Scientist: The target is a pentapeptide repeat-containing protein from Enterobacteriaceae, possibly just one domain of it: MNSADLSKILEEHKVWITSMRESGSRANLRGANLRDADLRGADLCDADLCGANLRDANLRDADLCDADLRDAD

The starting binder is a nanobody, numbered sequentially along its chain: QVQLVESGGGLVQAGGSLRLSCAASGSTSIPNYMGWYRQAPGKQRDFLAVISSTGSTYYADSVKGRFTISRDNAKNTAYLQMNSLKVEDTAVYYCAAATPEDRDEGYWGQGTQVTVSS

Here is the predicted structure of the unmutated complex.
Amino acid sequence: MNSADLSKILEEHKVWITSMRESGSRANLRGANLRDADLRGADLCDADLCGANLRDANLRDADLCDADLRDAD
Amino acid sequence: QVQLVESGGGLVQAGGSLRLSCAASGSTSIPNYMGWYRQAPGKQRDFLAVISSTGSTYYADSVKGRFTISRDNAKNTAYLQMNSLKVEDTAVYYCAAATPEDRDEGYWGQGTQVTVSS
């Protein structure tokens, strides 16, 4: 998955969070290829990461509370 | 369902401080987000701050450096510390929460009035 598509998904997720779920979209990264991705400081709380490939991704300071990480690498 | 009760509002002089509290009840899990918003008469509701259950925060630019959101997960309570208050901060302040078991909506409190006098 390219970085522009990832950035758009994360921006929509931020809107979903800050609007208290009234607008934007929950991040859908189910099965996404995020190998080597730079996710430092990303807010992924409540995101769908089921089956995502996170090998060698940088998750330093990322927030993953209540994220769905079933079958993620 | 989830009930939110705000407290700590009132009248304060410009330059002063207030601390708002929001107690959440009626859910079996702690909210994954709690937030603060405000609405002045005749205006749209403004986002101020939100905090996740793990402590991640977002702030509106208009309040950065003056307002601080925090939460106590053991008490299921969020706080808004408001410093250096200005007359333009006068509004009804609302607490809101989102839970992991209901992703379709957020829950809102009834609001508490904050009035800043010159």

Where does it sit?

Colleague: Across a helical stretch of the target, around Trp16 to Thr18, and neighbouring loops that carry Met20, Arg21, Arg26 and aspartates such as Asp43, Asp46, Asp63 and Asp66. All the structures and binding changes here are computed predictions, not observations. Each mutant is compared with the template, the best design so far.

Scientist: Take T54H in CDR2. The binder's Thr54 hydrogen-bonds to target Asp63 and rests against Cys65.

Colleague: Predicted affinity is essentially unchanged, so the template stays. Histidine keeps the Cys65 contact but loses the hydrogen bond, which suggests that bond is dispensable here.

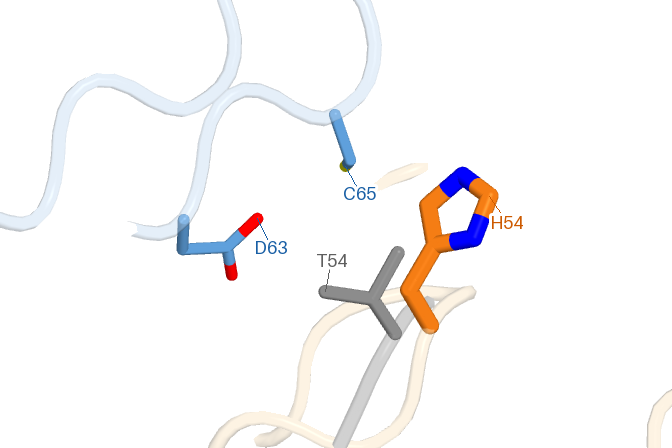
T54H beside target Asp63 and Cys65, with the old side chain gray, the new one orange and target residues blue. Throughout, dashed lines are the polar contacts of just the one model drawn; only those that persist from model to model count as bonds in the text.

Scientist: What about S56R+R103H? In CDR2, Ser56 hydrogen-bonds to target Asp63. In CDR3, Arg103 lies against target Trp16 and Arg21 and salt-bridges to Asp46, close to the positive Arg26.

Colleague: The modelled interface improves, making this the template. Arg56 reaches the target's Gly41 backbone and Asp43. His103 retains the Trp16 packing and hydrogen-bonds to both Arg26 and Asp46. Relieving repulsion from Arg26 may help, as may adding positive charge near the aspartates, but the two can't be separated.

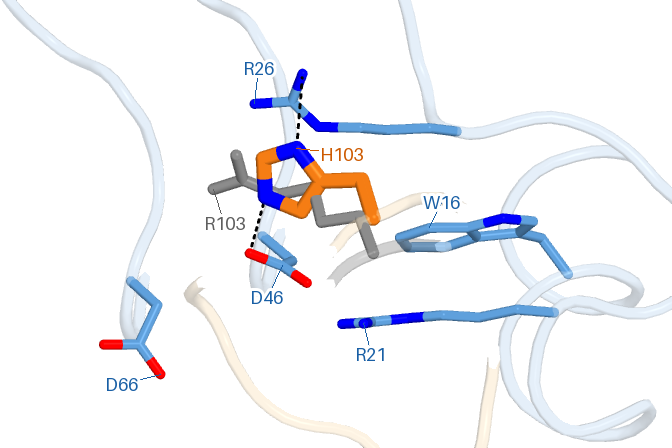
R103H among target Trp16, Arg21, Arg26, Asp46 and Asp66.

Scientist: And Y33D+R56S? Tyr33, in CDR1, packs against target Ile17 and Cys45 and hydrogen-bonds to Asp43, while Arg56 touches Gly41 and Asp43.

Colleague: Predicted affinity is lower, and neither is kept. Asp33 pairs with target Arg21 and touches Met20, but gives up the tyrosine's contacts and sits near the like-charged Asp46. Ser56 returns to Asp63. Both changes make the binder more negative opposite an acidic surface, a plausible cost.

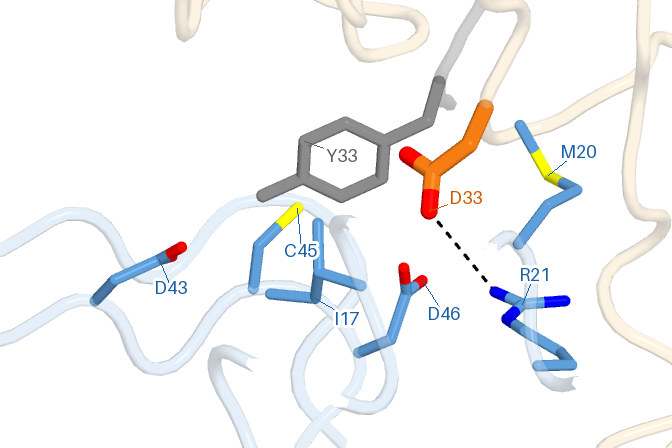
Y33D with target Ile17, Met20, Arg21, Asp43, Cys45 and Asp46.

Scientist: Pro100 in CDR3 leans on target Asp66. What does P100V do?

Colleague: The modelled interface holds steady, and proline stays. Valine touches the same aspartate, so either small nonpolar side chain seems adequate.

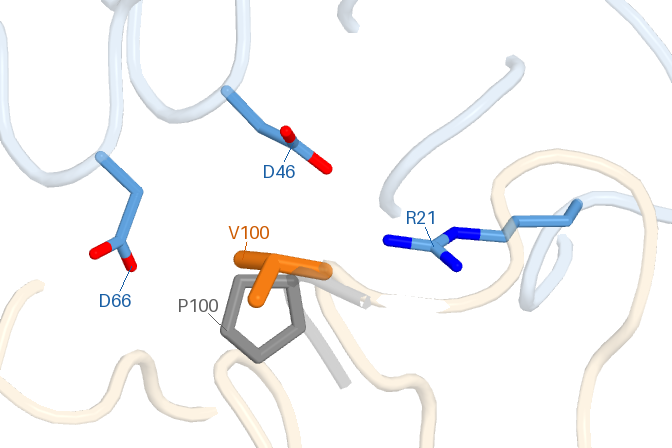
P100V near target Arg21, Asp46 and Asp66.

Scientist: Now H103D, replacing the histidine that packs on target Trp16 and hydrogen-bonds to Arg26 and Asp46.

Colleague: The modelled interface deteriorates, so histidine remains. Aspartate forms a salt bridge with Arg26 but loses Trp16 and Asp46. The charge pair apparently can't replace that combination of packing and hydrogen bonding.

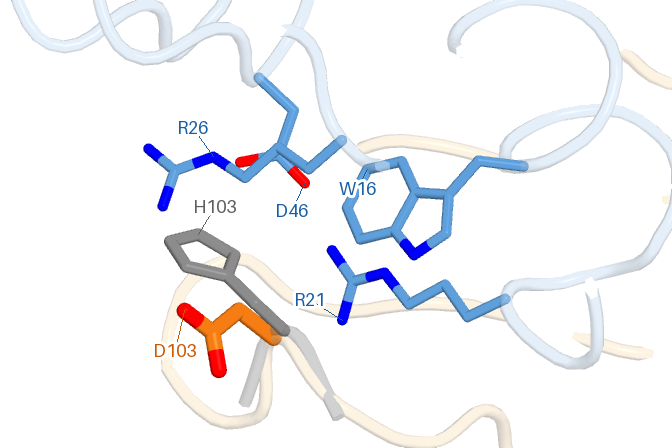
H103D with target Trp16, Arg21, Arg26 and Asp46.

Scientist: How about E105R? This CDR3 glutamate only grazes target Met20 and Arg21.

Colleague: Predicted affinity is higher, and Arg105 joins the template. It also just brushes those residues, so direct contacts don't explain the gain. Longer-range attraction to the aspartate-rich target is one possibility.

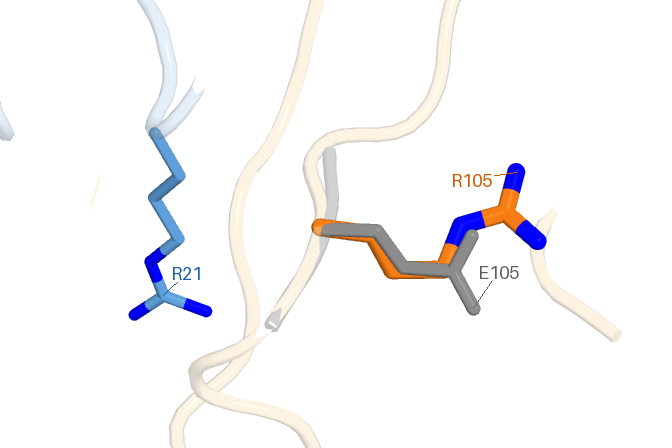
E105R near target Arg21.

Scientist: What does H103Y do at the histidine's spot among target Trp16, Arg26 and Asp46?

Colleague: It gives lower predicted affinity and is dropped. Tyrosine packs against all of them, but the hydrogen bonds from this position disappear. An aromatic ring alone seems insufficient.

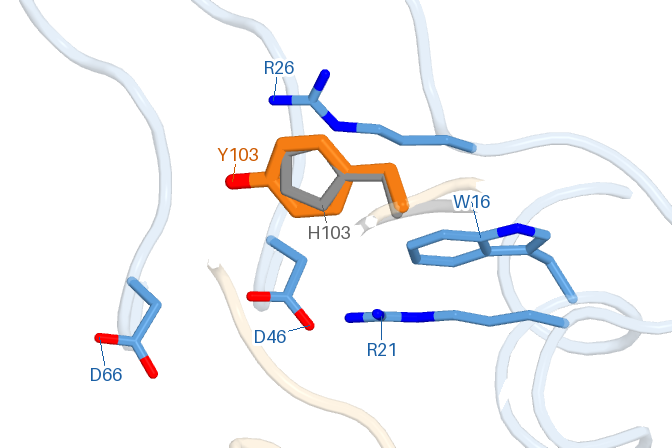
H103Y among target Trp16, Arg21, Arg26, Asp46 and Asp66.

Scientist: Consider Y33H+H103E. Tyr33 contacts target Ile17, Cys45 and Asp43, and His103 contacts Trp16, Arg26 and Asp46.

Colleague: Here the modelled interface deteriorates, and the template stands. His33 keeps the nonpolar packing and adds target Met20, but lacks the Asp43 hydrogen bond. Glu103 has only a salt bridge to Arg26. That resembles H103D, though either mutation could contribute.

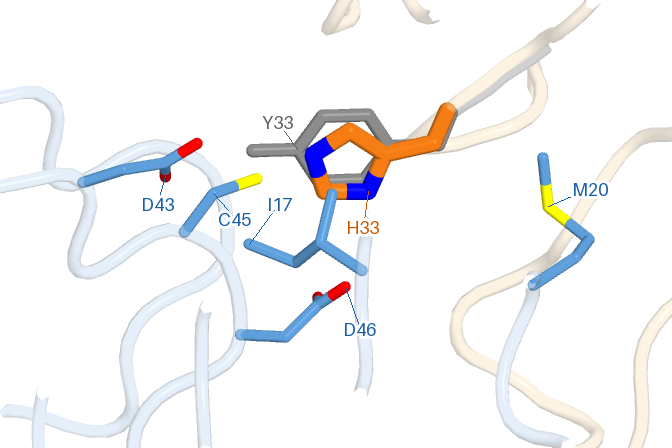
Y33H with target Ile17, Met20, Asp43, Cys45 and Asp46.

Scientist: And D104E? Asp104 in CDR3 has no lasting contact with the target.

Colleague: There's no real change in predicted affinity, so it isn't adopted. Glutamate carries the same charge and finds no partner either. Elsewhere, binder Trp108 gains a hydrogen bond to target Glu22, without evident benefit.

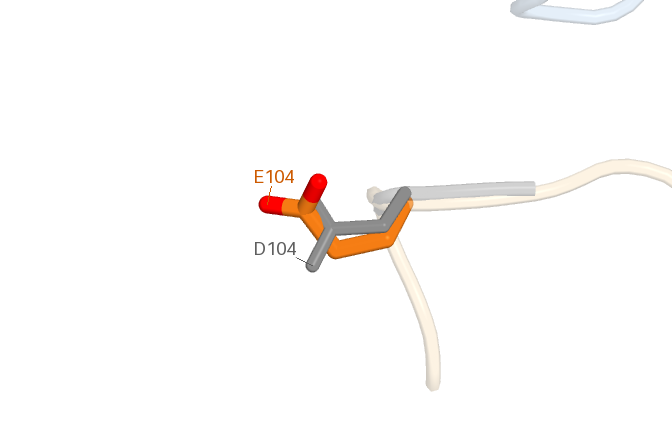
D104E, with no target residue close enough to be drawn.

Scientist: Then T99Q+H103E. In CDR3, the Thr99 backbone hydrogen-bonds to target Arg21, and His103 again touches Trp16, Arg26 and Asp46.

Colleague: Predicted affinity comes out lower, and both are discarded. Gln99 preserves the backbone bond, while Glu103 once more keeps only Arg26. The binder's Tyr33 and Arg56 also lose hydrogen bonds. I suspect the glutamate, but it isn't isolated.

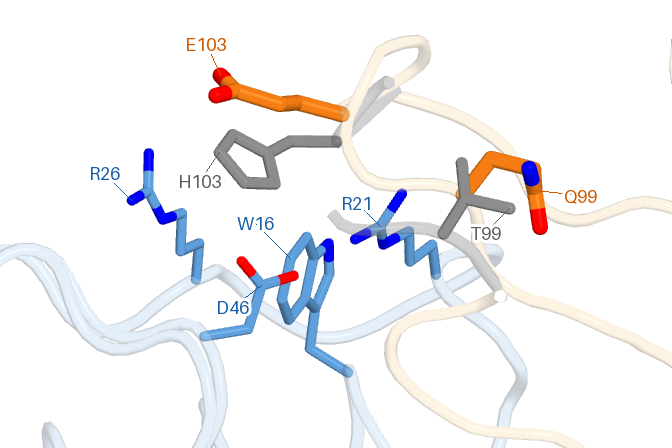
T99Q+H103E with target Trp16, Arg21, Arg26 and Asp46.

Scientist: What of S53Y+R56S in CDR2? Ser53 hardly reaches target Cys65 and Asp66. In this template, Arg56 hydrogen-bonds to the Gly41 and Asp61 backbones, packs on Asp43 and salt-bridges to Asp63.

Colleague: With that pair the modelled interface deteriorates, so we keep the template. Tyr53 does settle against Cys65 and Asp66, but Ser56 reaches only Asp63. Losing arginine's reach and charge may outweigh the added packing, or the tyrosine may itself be unwelcome.

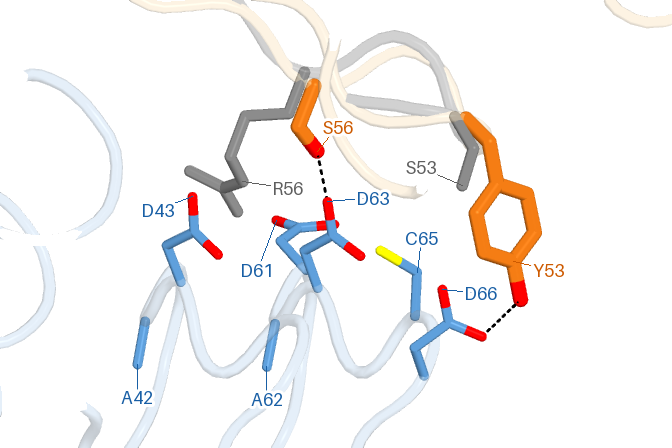
S53Y+R56S with target Ala42, Asp43, Asp61, Ala62, Asp63, Cys65 and Asp66.

Scientist: Ala98 in CDR3 sits against target Arg21. How does A98V fare?

Colleague: Its predicted affinity is lower, leaving alanine in place. Valine adds contact with target Met20, yet binder His103 loses its hydrogen bond to Asp46. The branched side chain may crowd this spot and nudge the loop.

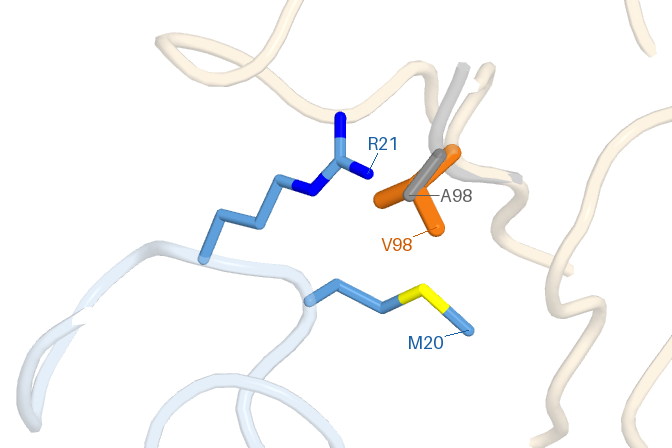
A98V beside target Met20 and Arg21.

Scientist: And N32S, in CDR1? Asn32 hydrogen-bonds to target Arg21 and Asp46.

Colleague: The modelled interface improves greatly, and this becomes the template. Serine keeps Asp46 and exchanges Arg21 for Asp66, so a compact hydroxyl may fit well between the carboxylates. Binder Trp108 also bonds to target Glu22, while His103 loses its Asp46 hydrogen bond. Those shifts also occur in poorer mutants, and the contacts don't fully explain so large a gain.

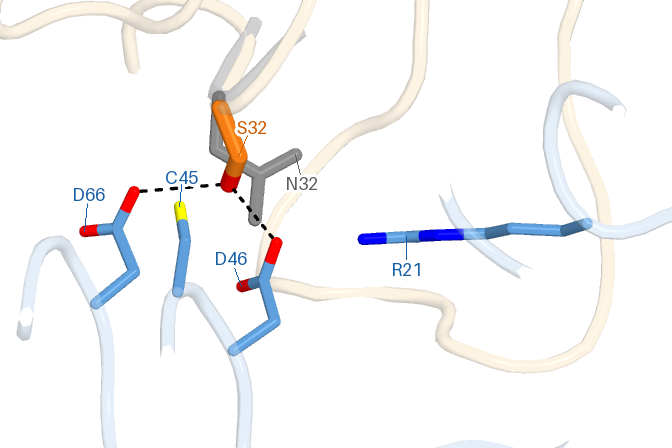
N32S with target Arg21, Cys45, Asp46 and Asp66.

Scientist: Take R56K+H103D. Arg56 spans target Gly41, Asp43, Asp61 and Asp63. His103 packs against Trp16 and Asp46 and hydrogen-bonds to Arg26.

Colleague: Predicted affinity is far lower, and neither carries forward. Lysine retains Gly41 and Asp63 but loses Asp43 and Asp61, while Asp103 pairs only with Arg26. Binder Tyr58 also slips off target Ile17 and Thr18. H103D is unfavorable alone, and lysine's lack of arginine's broad hydrogen-bonding group may add to the loss.

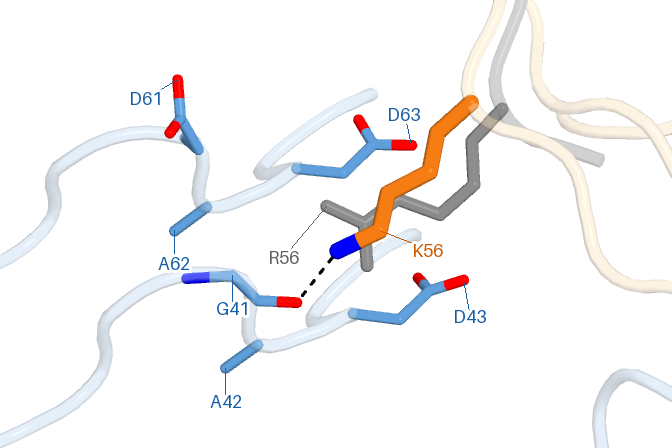
R56K with target Gly41, Ala42, Asp43, Asp61, Ala62 and Asp63.

Scientist: What about Y33R, where the tyrosine rests on target Ile17 and Cys45 and hydrogen-bonds to Asp43?

Colleague: Predicted affinity stays about level, so tyrosine remains. Arginine covers the same residues, adds Met20 and makes a salt bridge with Asp43, though binder Ser32 loses its bond to target Asp66. Either side chain seems able to combine nonpolar packing with a polar tip.

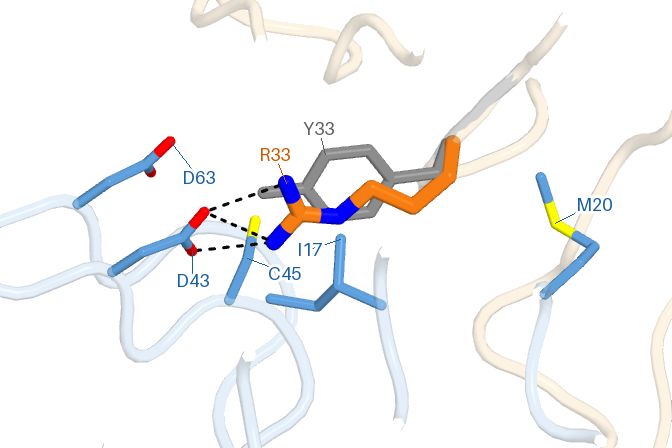
Y33R with target Ile17, Met20, Asp43, Cys45 and Asp63.

Scientist: And G35K+R56Y? Gly35, in CDR1, scarcely touches target Met20, while Arg56 contacts Gly41, Asp43, Asp61 and Asp63.

Colleague: The modelled interface deteriorates sharply, and the mutant is set aside. It can't be placed reliably on the target, so its contacts are unknown. Lysine might not fit where glycine was, and tyrosine removes a positive charge facing aspartates, but both explanations are guesses.

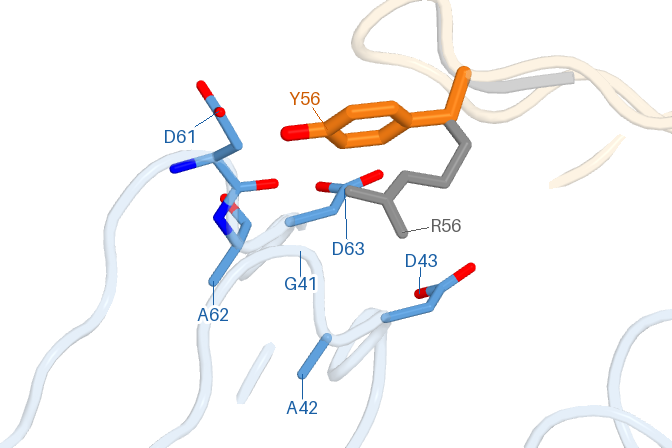
R56Y laid onto the earlier design's pose, with target Gly41, Ala42, Asp43, Asp61, Ala62 and Asp63.

Scientist: Which design is best overall?

Colleague: The one carrying N32S+S56R+R103H+E105R, with a confidently modelled interface and much higher predicted affinity than the start: QVQLVESGGGLVQAGGSLRLSCAASGSTSIPSYMGWYRQAPGKQRDFLAVISSTGRTYYADSVKGRFTISRDNAKNTAYLQMNSLKVEDTAVYYCAAATPEDHDRGYWGQGTQVTVSS

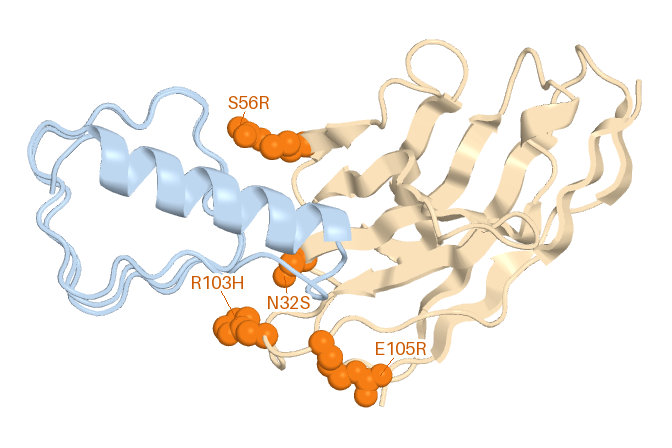
The final complex, with the target pale blue, the binder pale orange and side chains that differ from the start as orange spheres.

Scientist: So what does this target want from a binder?

Colleague: The predictions favor hydrogen-bond donors facing its aspartates: a small serine at binder position 32 for Asp46 and Asp66, and probably a long arginine at 56, although that one is never changed alone. At 103 they favor histidine, which both packs on target Trp16 and hydrogen-bonds to Arg26. Position 33 accepts tyrosine or arginine, covering target Ile17 and Cys45 while reaching Asp43, and at 105 arginine is preferred to glutamate.

The binder's Tyr37, Phe47, Tyr58 and Trp108 supply aromatic packing around target Ile17, Thr18 and Met20, and its Arg45 pairs with Glu22, though none of these is varied. Positions 54, 100 and 104 tolerate the substitutions tried. The predictions argue against extra bulk at 98, against tyrosine at 103, and against adding acidic side chains to pair with the target's arginines at the expense of existing packing and hydrogen bonds.